# A Two-Helix Minibinder Against dTDP-4-Dehydrorhamnose 3,5-Epimerase

The surface covered by this binder, on a bacterial dTDP-4-dehydrorhamnose 3,5-epimerase, consisted mostly of loops and strands, with aromatic and aliphatic side chains set among charged ones. A 64-residue minibinder lay against it with two helices. All structures and binding outcomes here came from computational prediction, and none was measured experimentally.

Target sequence: MINKKYLKKTETQNYKNKNNIEGVKVISLKRFLDCGGSFSEIMRVSKGIPVEFKGFDLKQINYSEILPGAIKAGHYHFNQDDIWFVPPSSRALVGLKDLREGSKTYDVVQRLIMGDGQASLLFIPRGVLHGVANLWQKPSSLIYFVNQNFDADKPDEHRLSQEEFGEGFWEIAKG

Starting binder sequence: MTKEEAARALAELDARNERTVAEFTKLNDKAETDEEAREVFDLWWPPSRRYEAIRDELRKLAGI

Predicted complex (target, then binder):
Amino acid sequence: MINKKYLKKTETQNYKNKNNIEGVKVISLKRFLDCGGSFSEIMRVSKGIPVEFKGFDLKQINYSEILPGAIKAGHYHFNQDDIWFVPPSSRALVGLKDLREGSKTYDVVQRLIMGDGQASLLFIPRGVLHGVANLWQKPSSLIYFVNQNFDADKPDEHRLSQEEFGEGFWEIAKG
Amino acid sequence: MTKEEAARALAELDARNERTVAEFTKLNDKAETDEEAREVFDLWWPPSRRYEAIRDELRKLAGI
Repeated sequence: MINKKYLKKTETQNYKNKNNIEGVKVISLKRFLDCGGSFSEIMRVSKGIPVEFKGFDLKQINYSEILPGAIKAGHYHFNQDDIWFVPPSSRALVGLKDLREGSKTYDVVQRLIMGDGQASLLFIPRGVLHGVANLWQKPSSLIYFVNQNFDADKPDEHRLSQEEFGEGFWEIAKG
Repeated sequence: MTKEEAARALAELDARNERTVAEFTKLNDKAETDEEAREVFDLWWPPSRRYEAIRDELRKLAGI
């Protein structure tokens, strides 16, 4: 009979149960293929509210391009929640860290790849530190949905250094 | 509480939160180091957590 301690050591990665920050959501989007390509609904909206994200008052949709080698990391918001989309034809490394004391996942760091043949939405609640990096040789595209309009005079974007995610986080990991 | 009362209470709650966020933004603009910025975050988060809990309850009562 295998020892319970040994069984825990032999368990494979379980992406659903490890490094998932409380309140962060990943929703897989369907891709409908035909002879001309593919179609996906990204976000269905009713009365300004995305139907998959009740309580999210959609106010603005942004596009960001991330050049090869760029790291845009260590951001958080006081009043903004984000929903991120990286097109399947693109690729980005995403980092999240839960700075919210009292959360069940306080100090948890989450690392994920978005795009790269997959279509998904990532919901990032306020108070979760986030960043995006392009570790590849083509520009990366990020489309994101927010619950407030940008105010250039008083932006709700606050920073911590990218080192908050830990040593080596933004490097290509050895497999 | 009626749906109309909940909606009015929610609007008042959101307006107070907007003012609180503006004050924390001012404090954060003065932060020069990660340690100072993290201190502002730690002051902001507890009241924001309470705001979110009340907001979520009021949204349910208002039917939104």

The binder's first helix ran past target F78, N79 and H158. Its second extended from target L160 and S161, past L99 and R126, to D57. At each step, a script made replacements in the current lead, initially the starting design, and the variant was compared with that lead.

## Step 1: N28D

N28D, in the binder's first helix, was predicted to be neutral and was not kept. Like asparagine, the similarly shaped aspartate hydrogen-bonded to target Y76 and H158 and rested against F78 and H158. The added charge brought no evident advantage.

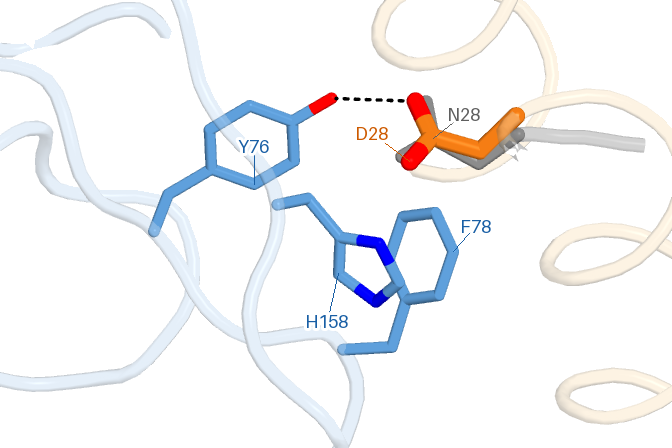
N28D with target Y76, F78 and H158, showing the old side chain in gray, the new one in orange and target residues in blue. Only one of the repeated predictions is pictured each time, with dashes for its possible hydrogen bonds; only those that persist from model to model count as bonds in the text.

## Step 2: F41I

The calculation strongly favored F41I, in the second helix, and the variant became the current lead. Phenylalanine had touched target Y76, L99, R100 and G127, whereas isoleucine touched only Y76 and L99. Binder R38 gained a salt bridge to target D107, though it also approached the positive K97. Binder D42 came near target E101, and binder E52 lost its packing against target R126. The smaller side chain may have let the helix settle more comfortably.

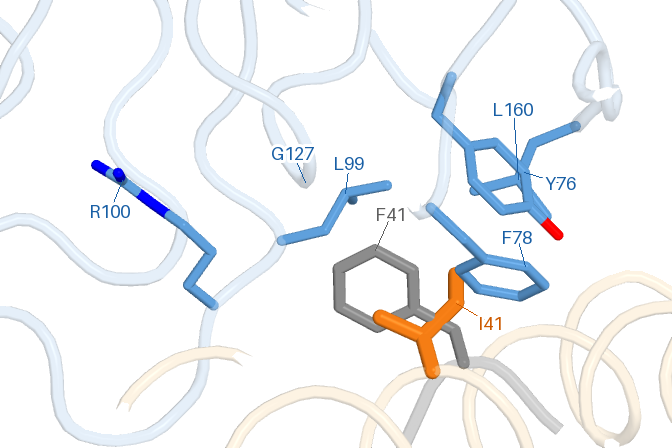
F41I among target Y76, F78, L99, R100, G127 and L160.

## Step 3: D42K

D42K, the next position along, was predicted to be beneficial and was carried forward. Aspartate had placed a negative charge beside target E101, while lysine lay against that glutamate and formed a salt bridge. Turning repulsion into attraction probably outweighed the loss of a hydrogen bond from binder W45 to the target E101 backbone.

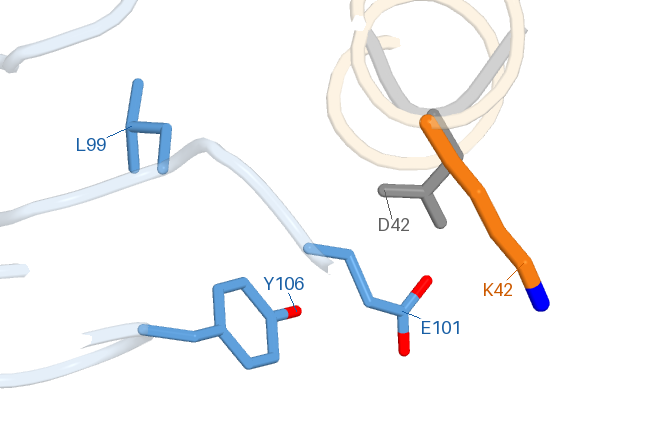
D42K beside target L99, E101 and Y106.

## Step 4: S48D

For S48D, in the second helix, the predicted effect was strongly negative, so serine stayed. It had only grazed target F78 and R126, while aspartate pressed against R126 and made a salt bridge. These contacts did not explain the result, although stripping water from a carboxylate can cost more than an ion pair returns.

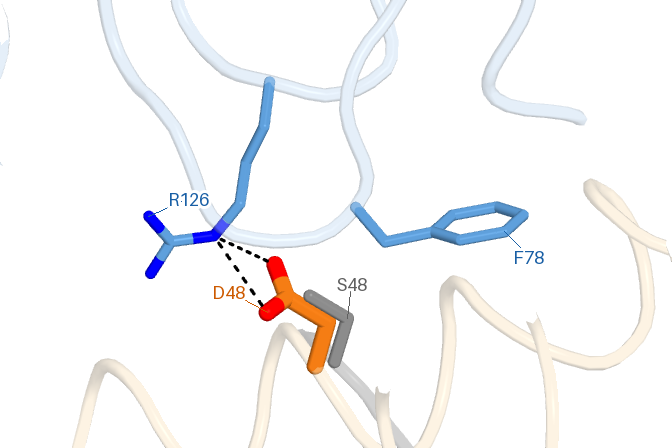
S48D near target F78 and R126.

## Step 5: W44Y/W45D

Replacing the second helix's adjacent tryptophans, W44Y/W45D, was predicted to be highly deleterious, and the pair was dropped. Y44 retained the packing and backbone hydrogen bond with target F78 but lost R126 and G127. D45 still touched target R100 and added a hydrogen bond to the G102 backbone. Reduced aromatic surface was a plausible cause, but neither replacement could be singled out.

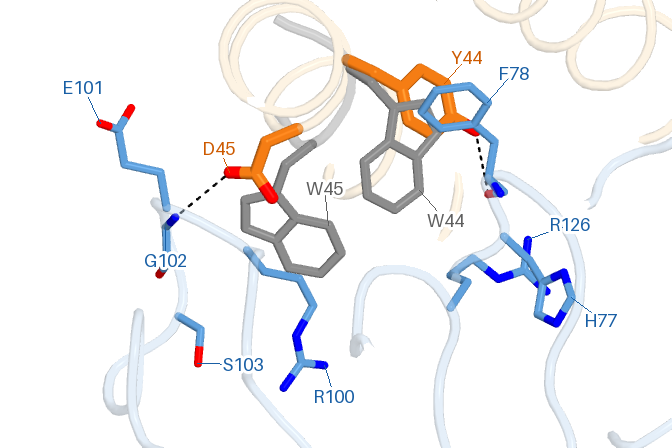
W44Y/W45D with target H77, F78, R100, E101, G102, S103 and R126.

## Step 6: N28D

Tried again in the current lead, N28D had no clear predicted effect and was set aside. The hydrogen bonds to target Y76 and H158 persisted. Aspartate added packing against H158, and binder R49 bonded to the target G102 backbone, without apparent benefit.

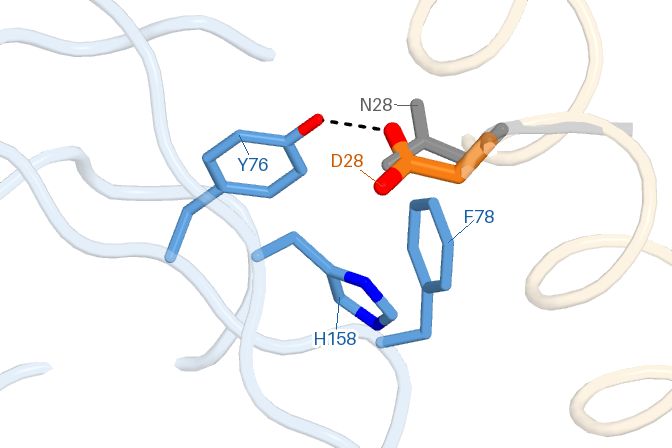
N28D beside target Y76, F78 and H158.

## Step 7: E18Q

The calculation was indifferent to E18Q, in the first helix, and glutamate remained. Both side chains merely brushed target N79, so the charge at this peripheral position seemed to matter little.

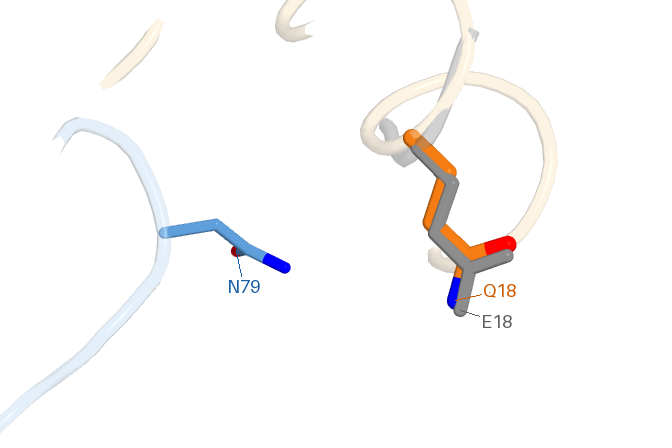
E18Q next to target N79.

## Step 8: I41M

I41M was heavily disfavored by the calculation and was discarded. Methionine kept isoleucine's contacts with target Y76 and L99 and extended to F78 and G127. Meanwhile, binder R38 lost its packing on target L99, and binder D34 its packing on S161. Phenylalanine had also reached G127, suggesting that longer side chains here interfered with the seating of the helix.

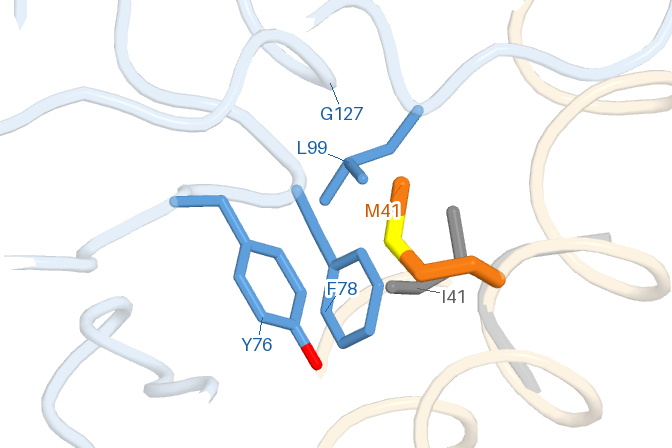
I41M among target Y76, F78, L99 and G127.

## Step 9: N28D/W45Y

Together, N28D/W45Y were predicted to be neutral, leaving the lead unchanged. D28 behaved as before. Where W45 had rested on target R100, tyrosine also lay along E101 and G102, and binder R49 bonded to the G102 backbone. Since N28D alone had made little difference, position 45 appeared to accept either ring.

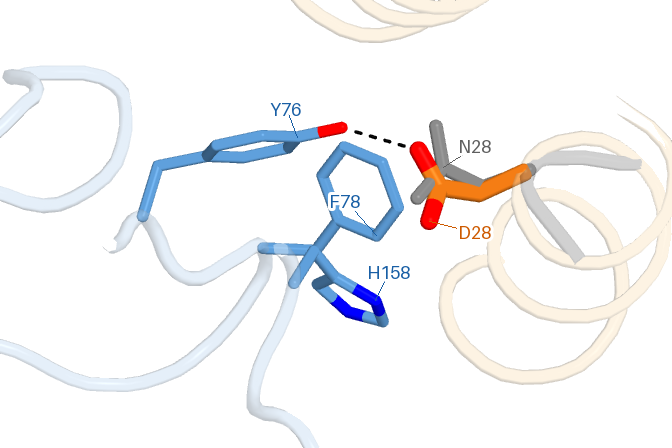
N28D with target Y76, F78 and H158.

## Step 10: V21Y/R55D

V21Y/R55D, one replacement in each helix, had a large negative predicted effect and was not adopted. Y21 kept valine's contacts with target F78 and N79, reached D156 and hydrogen-bonded to Q148. R55 had sat near the like-charged target R126, but aspartate found no stable partner. Binder R59 gained a salt bridge to target D57 while losing its packing and backbone hydrogen bond with G55. That loss may have contributed, though the two replacements were never separated.

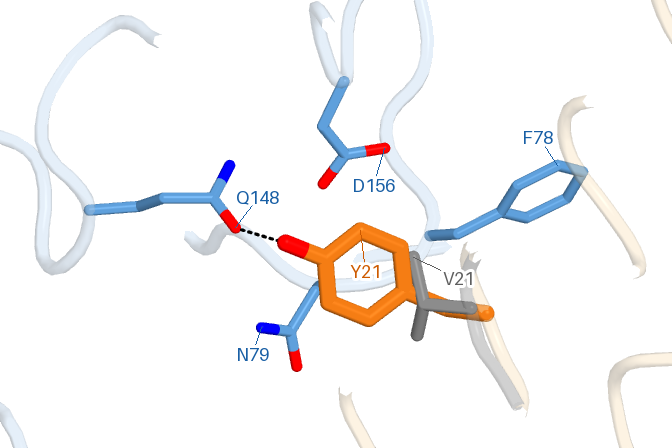
V21Y with target F78, N79, Q148 and D156.

## Step 11: W44R

The calculation strongly disfavored W44R, so tryptophan was retained. Like tyrosine earlier, arginine preserved the packing and backbone hydrogen bond with target F78 but lost R126 and G127. Binder W45 picked up target F78 and R126, evidently without compensating. The broad indole probably filled this space better, and it avoided a positive charge near R126.

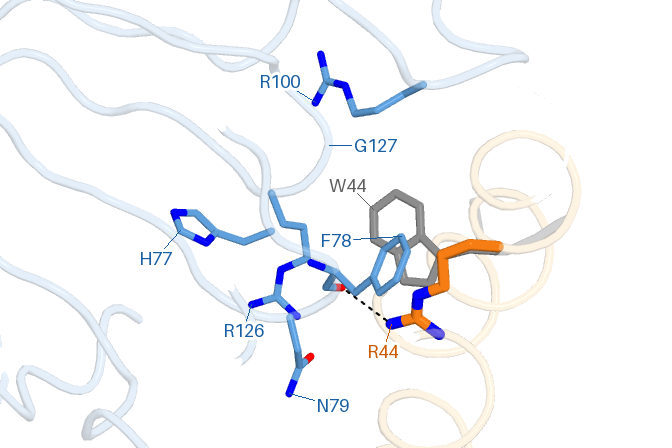
W44R among target H77, F78, N79, R100, R126 and G127.

## Step 12: I41V

Shortening the isoleucine, I41V, was predicted to be neutral, and the lead stood. Valine still touched target Y76 and L99, although binder R38 no longer packed against L99. A compact, beta-branched side chain seemed sufficient.

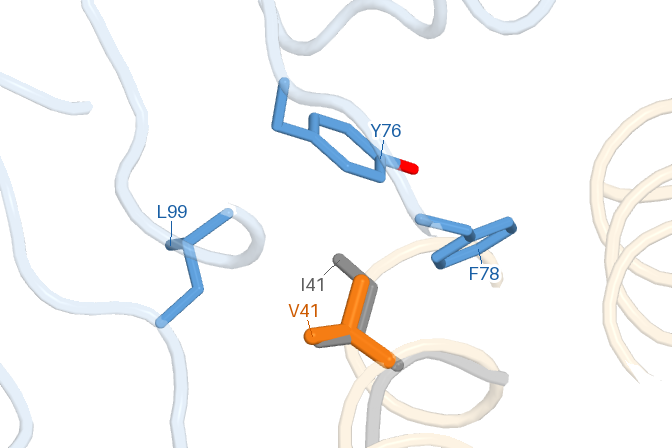
I41V beside target Y76, F78 and L99.

## Step 13: A37I/R59W

A37I/R59W, both in the second helix, was predicted to be deleterious and went no further. Isoleucine packed against target Y76 and L160, which alanine had scarcely reached. Tryptophan stayed against target G55 but lacked arginine's hydrogen bond to its backbone. Binder D34 also lost its hydrogen bonds and packing with target S161. Weakened polar anchoring at both ends of the helix could explain the result, with either replacement contributing.

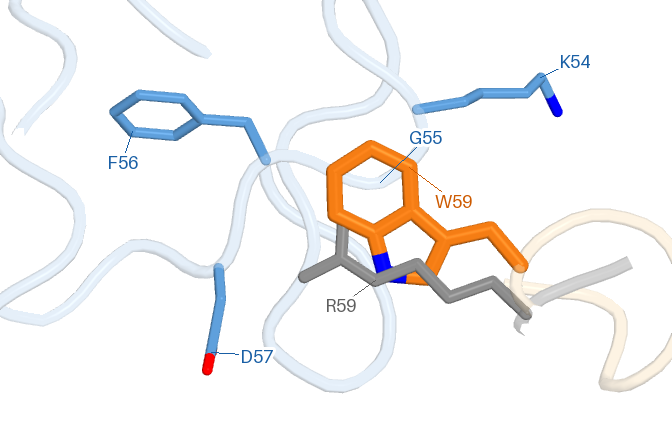
R59W near target K54, G55, F56 and D57.

## Step 14: I41A/R49K

The predicted effect of I41A/R49K was sharply negative, and neither was kept. Alanine gave up the packing on target Y76 and L99, only skimming Y76 and F78. Binder R49 had made marginal contact with target G102, and lysine made no lasting contact. An underfilled site at 41 was the likelier cause, although alanine was not tested alone.

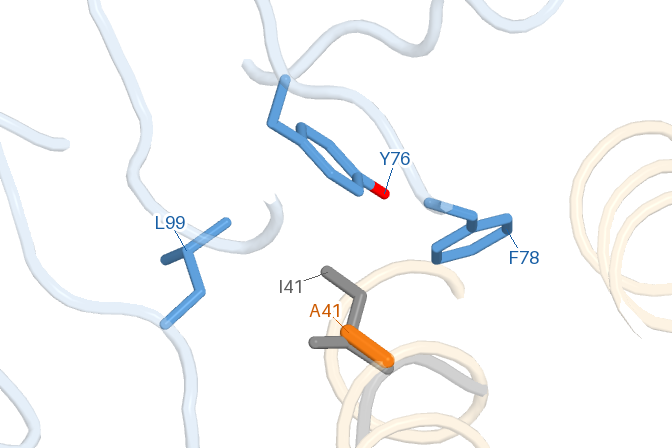
I41A with target Y76, F78 and L99.

## Step 15: T25I/W45Y

T25I/W45Y was favored by the calculation and became the current lead. In the first helix, threonine had touched only target H158, whereas the more hydrophobic isoleucine also met F78 and D156. Y45 spread from target R100 across E101, G102 and S103, and binder R49 bonded to the G102 backbone. Binder V21 lost contact with target F78. The earlier neutral result with W45Y pointed toward I25, but the gain may have required both.

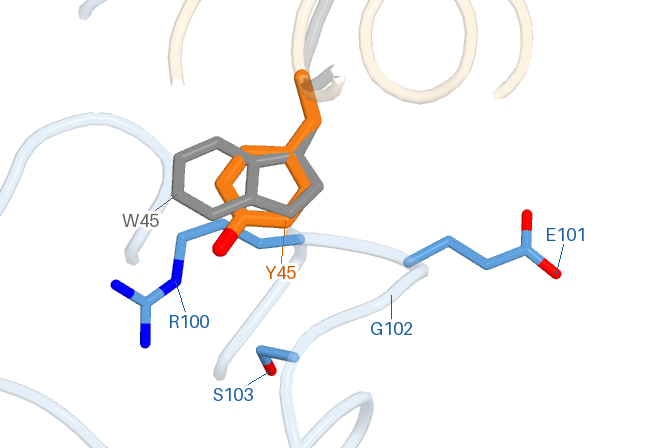
W45Y along target R100, E101, G102 and S103.

## Step 16: F24R/R38F

F24R/R38F was predicted to be severely deleterious and was rejected. The variant could not be placed reliably on the target, so its contacts were unknown. In the lead, F24 had rested on target F78. R38 had packed against target L99 and L160, hydrogen-bonded to Y106 and formed salt bridges with D107 and E164, polar interactions that phenylalanine could not supply. Either loss might have been decisive.

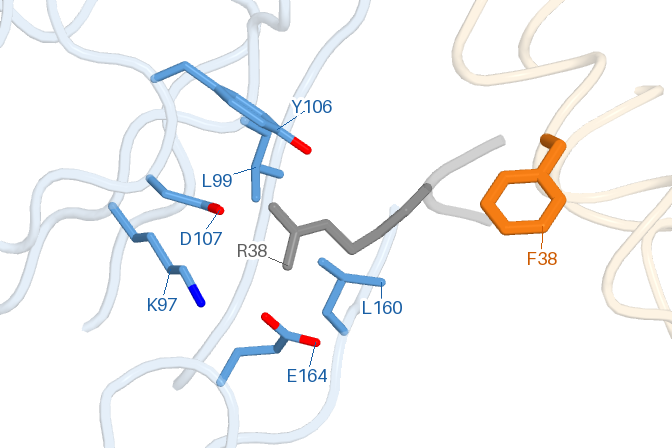
R38F, laid onto the earlier design's pose, with target K97, L99, Y106, D107, L160 and E164.

## The final design

The best design carried T25I/F41I/D42K/W45Y. The calculation favored it greatly over the starting design, and its interface was predicted with confidence.

Final binder sequence: MTKEEAARALAELDARNERTVAEFIKLNDKAETDEEAREVIKLWYPPSRRYEAIRDELRKLAGI

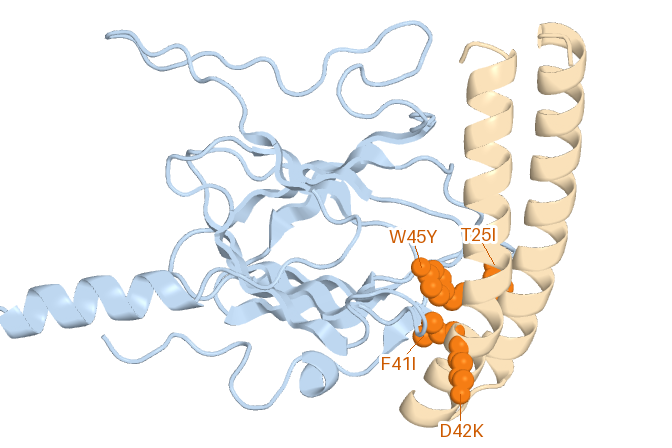
The final complex, with the target in pale blue, the binder in pale orange and side chains that differ from the start as orange spheres.

## What this target wants from a binder

The predictions favored a compact, beta-branched residue at binder position 41, isoleucine or valine, against target Y76 and L99. They also favored tryptophan at 44, spanning target F78, R126 and G127, and lysine at 42, opposite target E101. Isoleucine at 25, against target F78 and H158, was favored in combination with tyrosine at 45, where either ring tried seemed suitable. Position 28 accepted asparagine or aspartate for hydrogen bonding to target Y76 and H158.

Binder F24, D34, R38 and R59 appeared worth preserving for their respective contacts with target F78, S161, the D107 and E164 pair, and G55, though none was tested alone. The calculation argued against phenylalanine, methionine and probably alanine at 41, arginine at 44 and aspartate at 48. Added contacts, even a salt bridge, did not reliably improve predicted binding.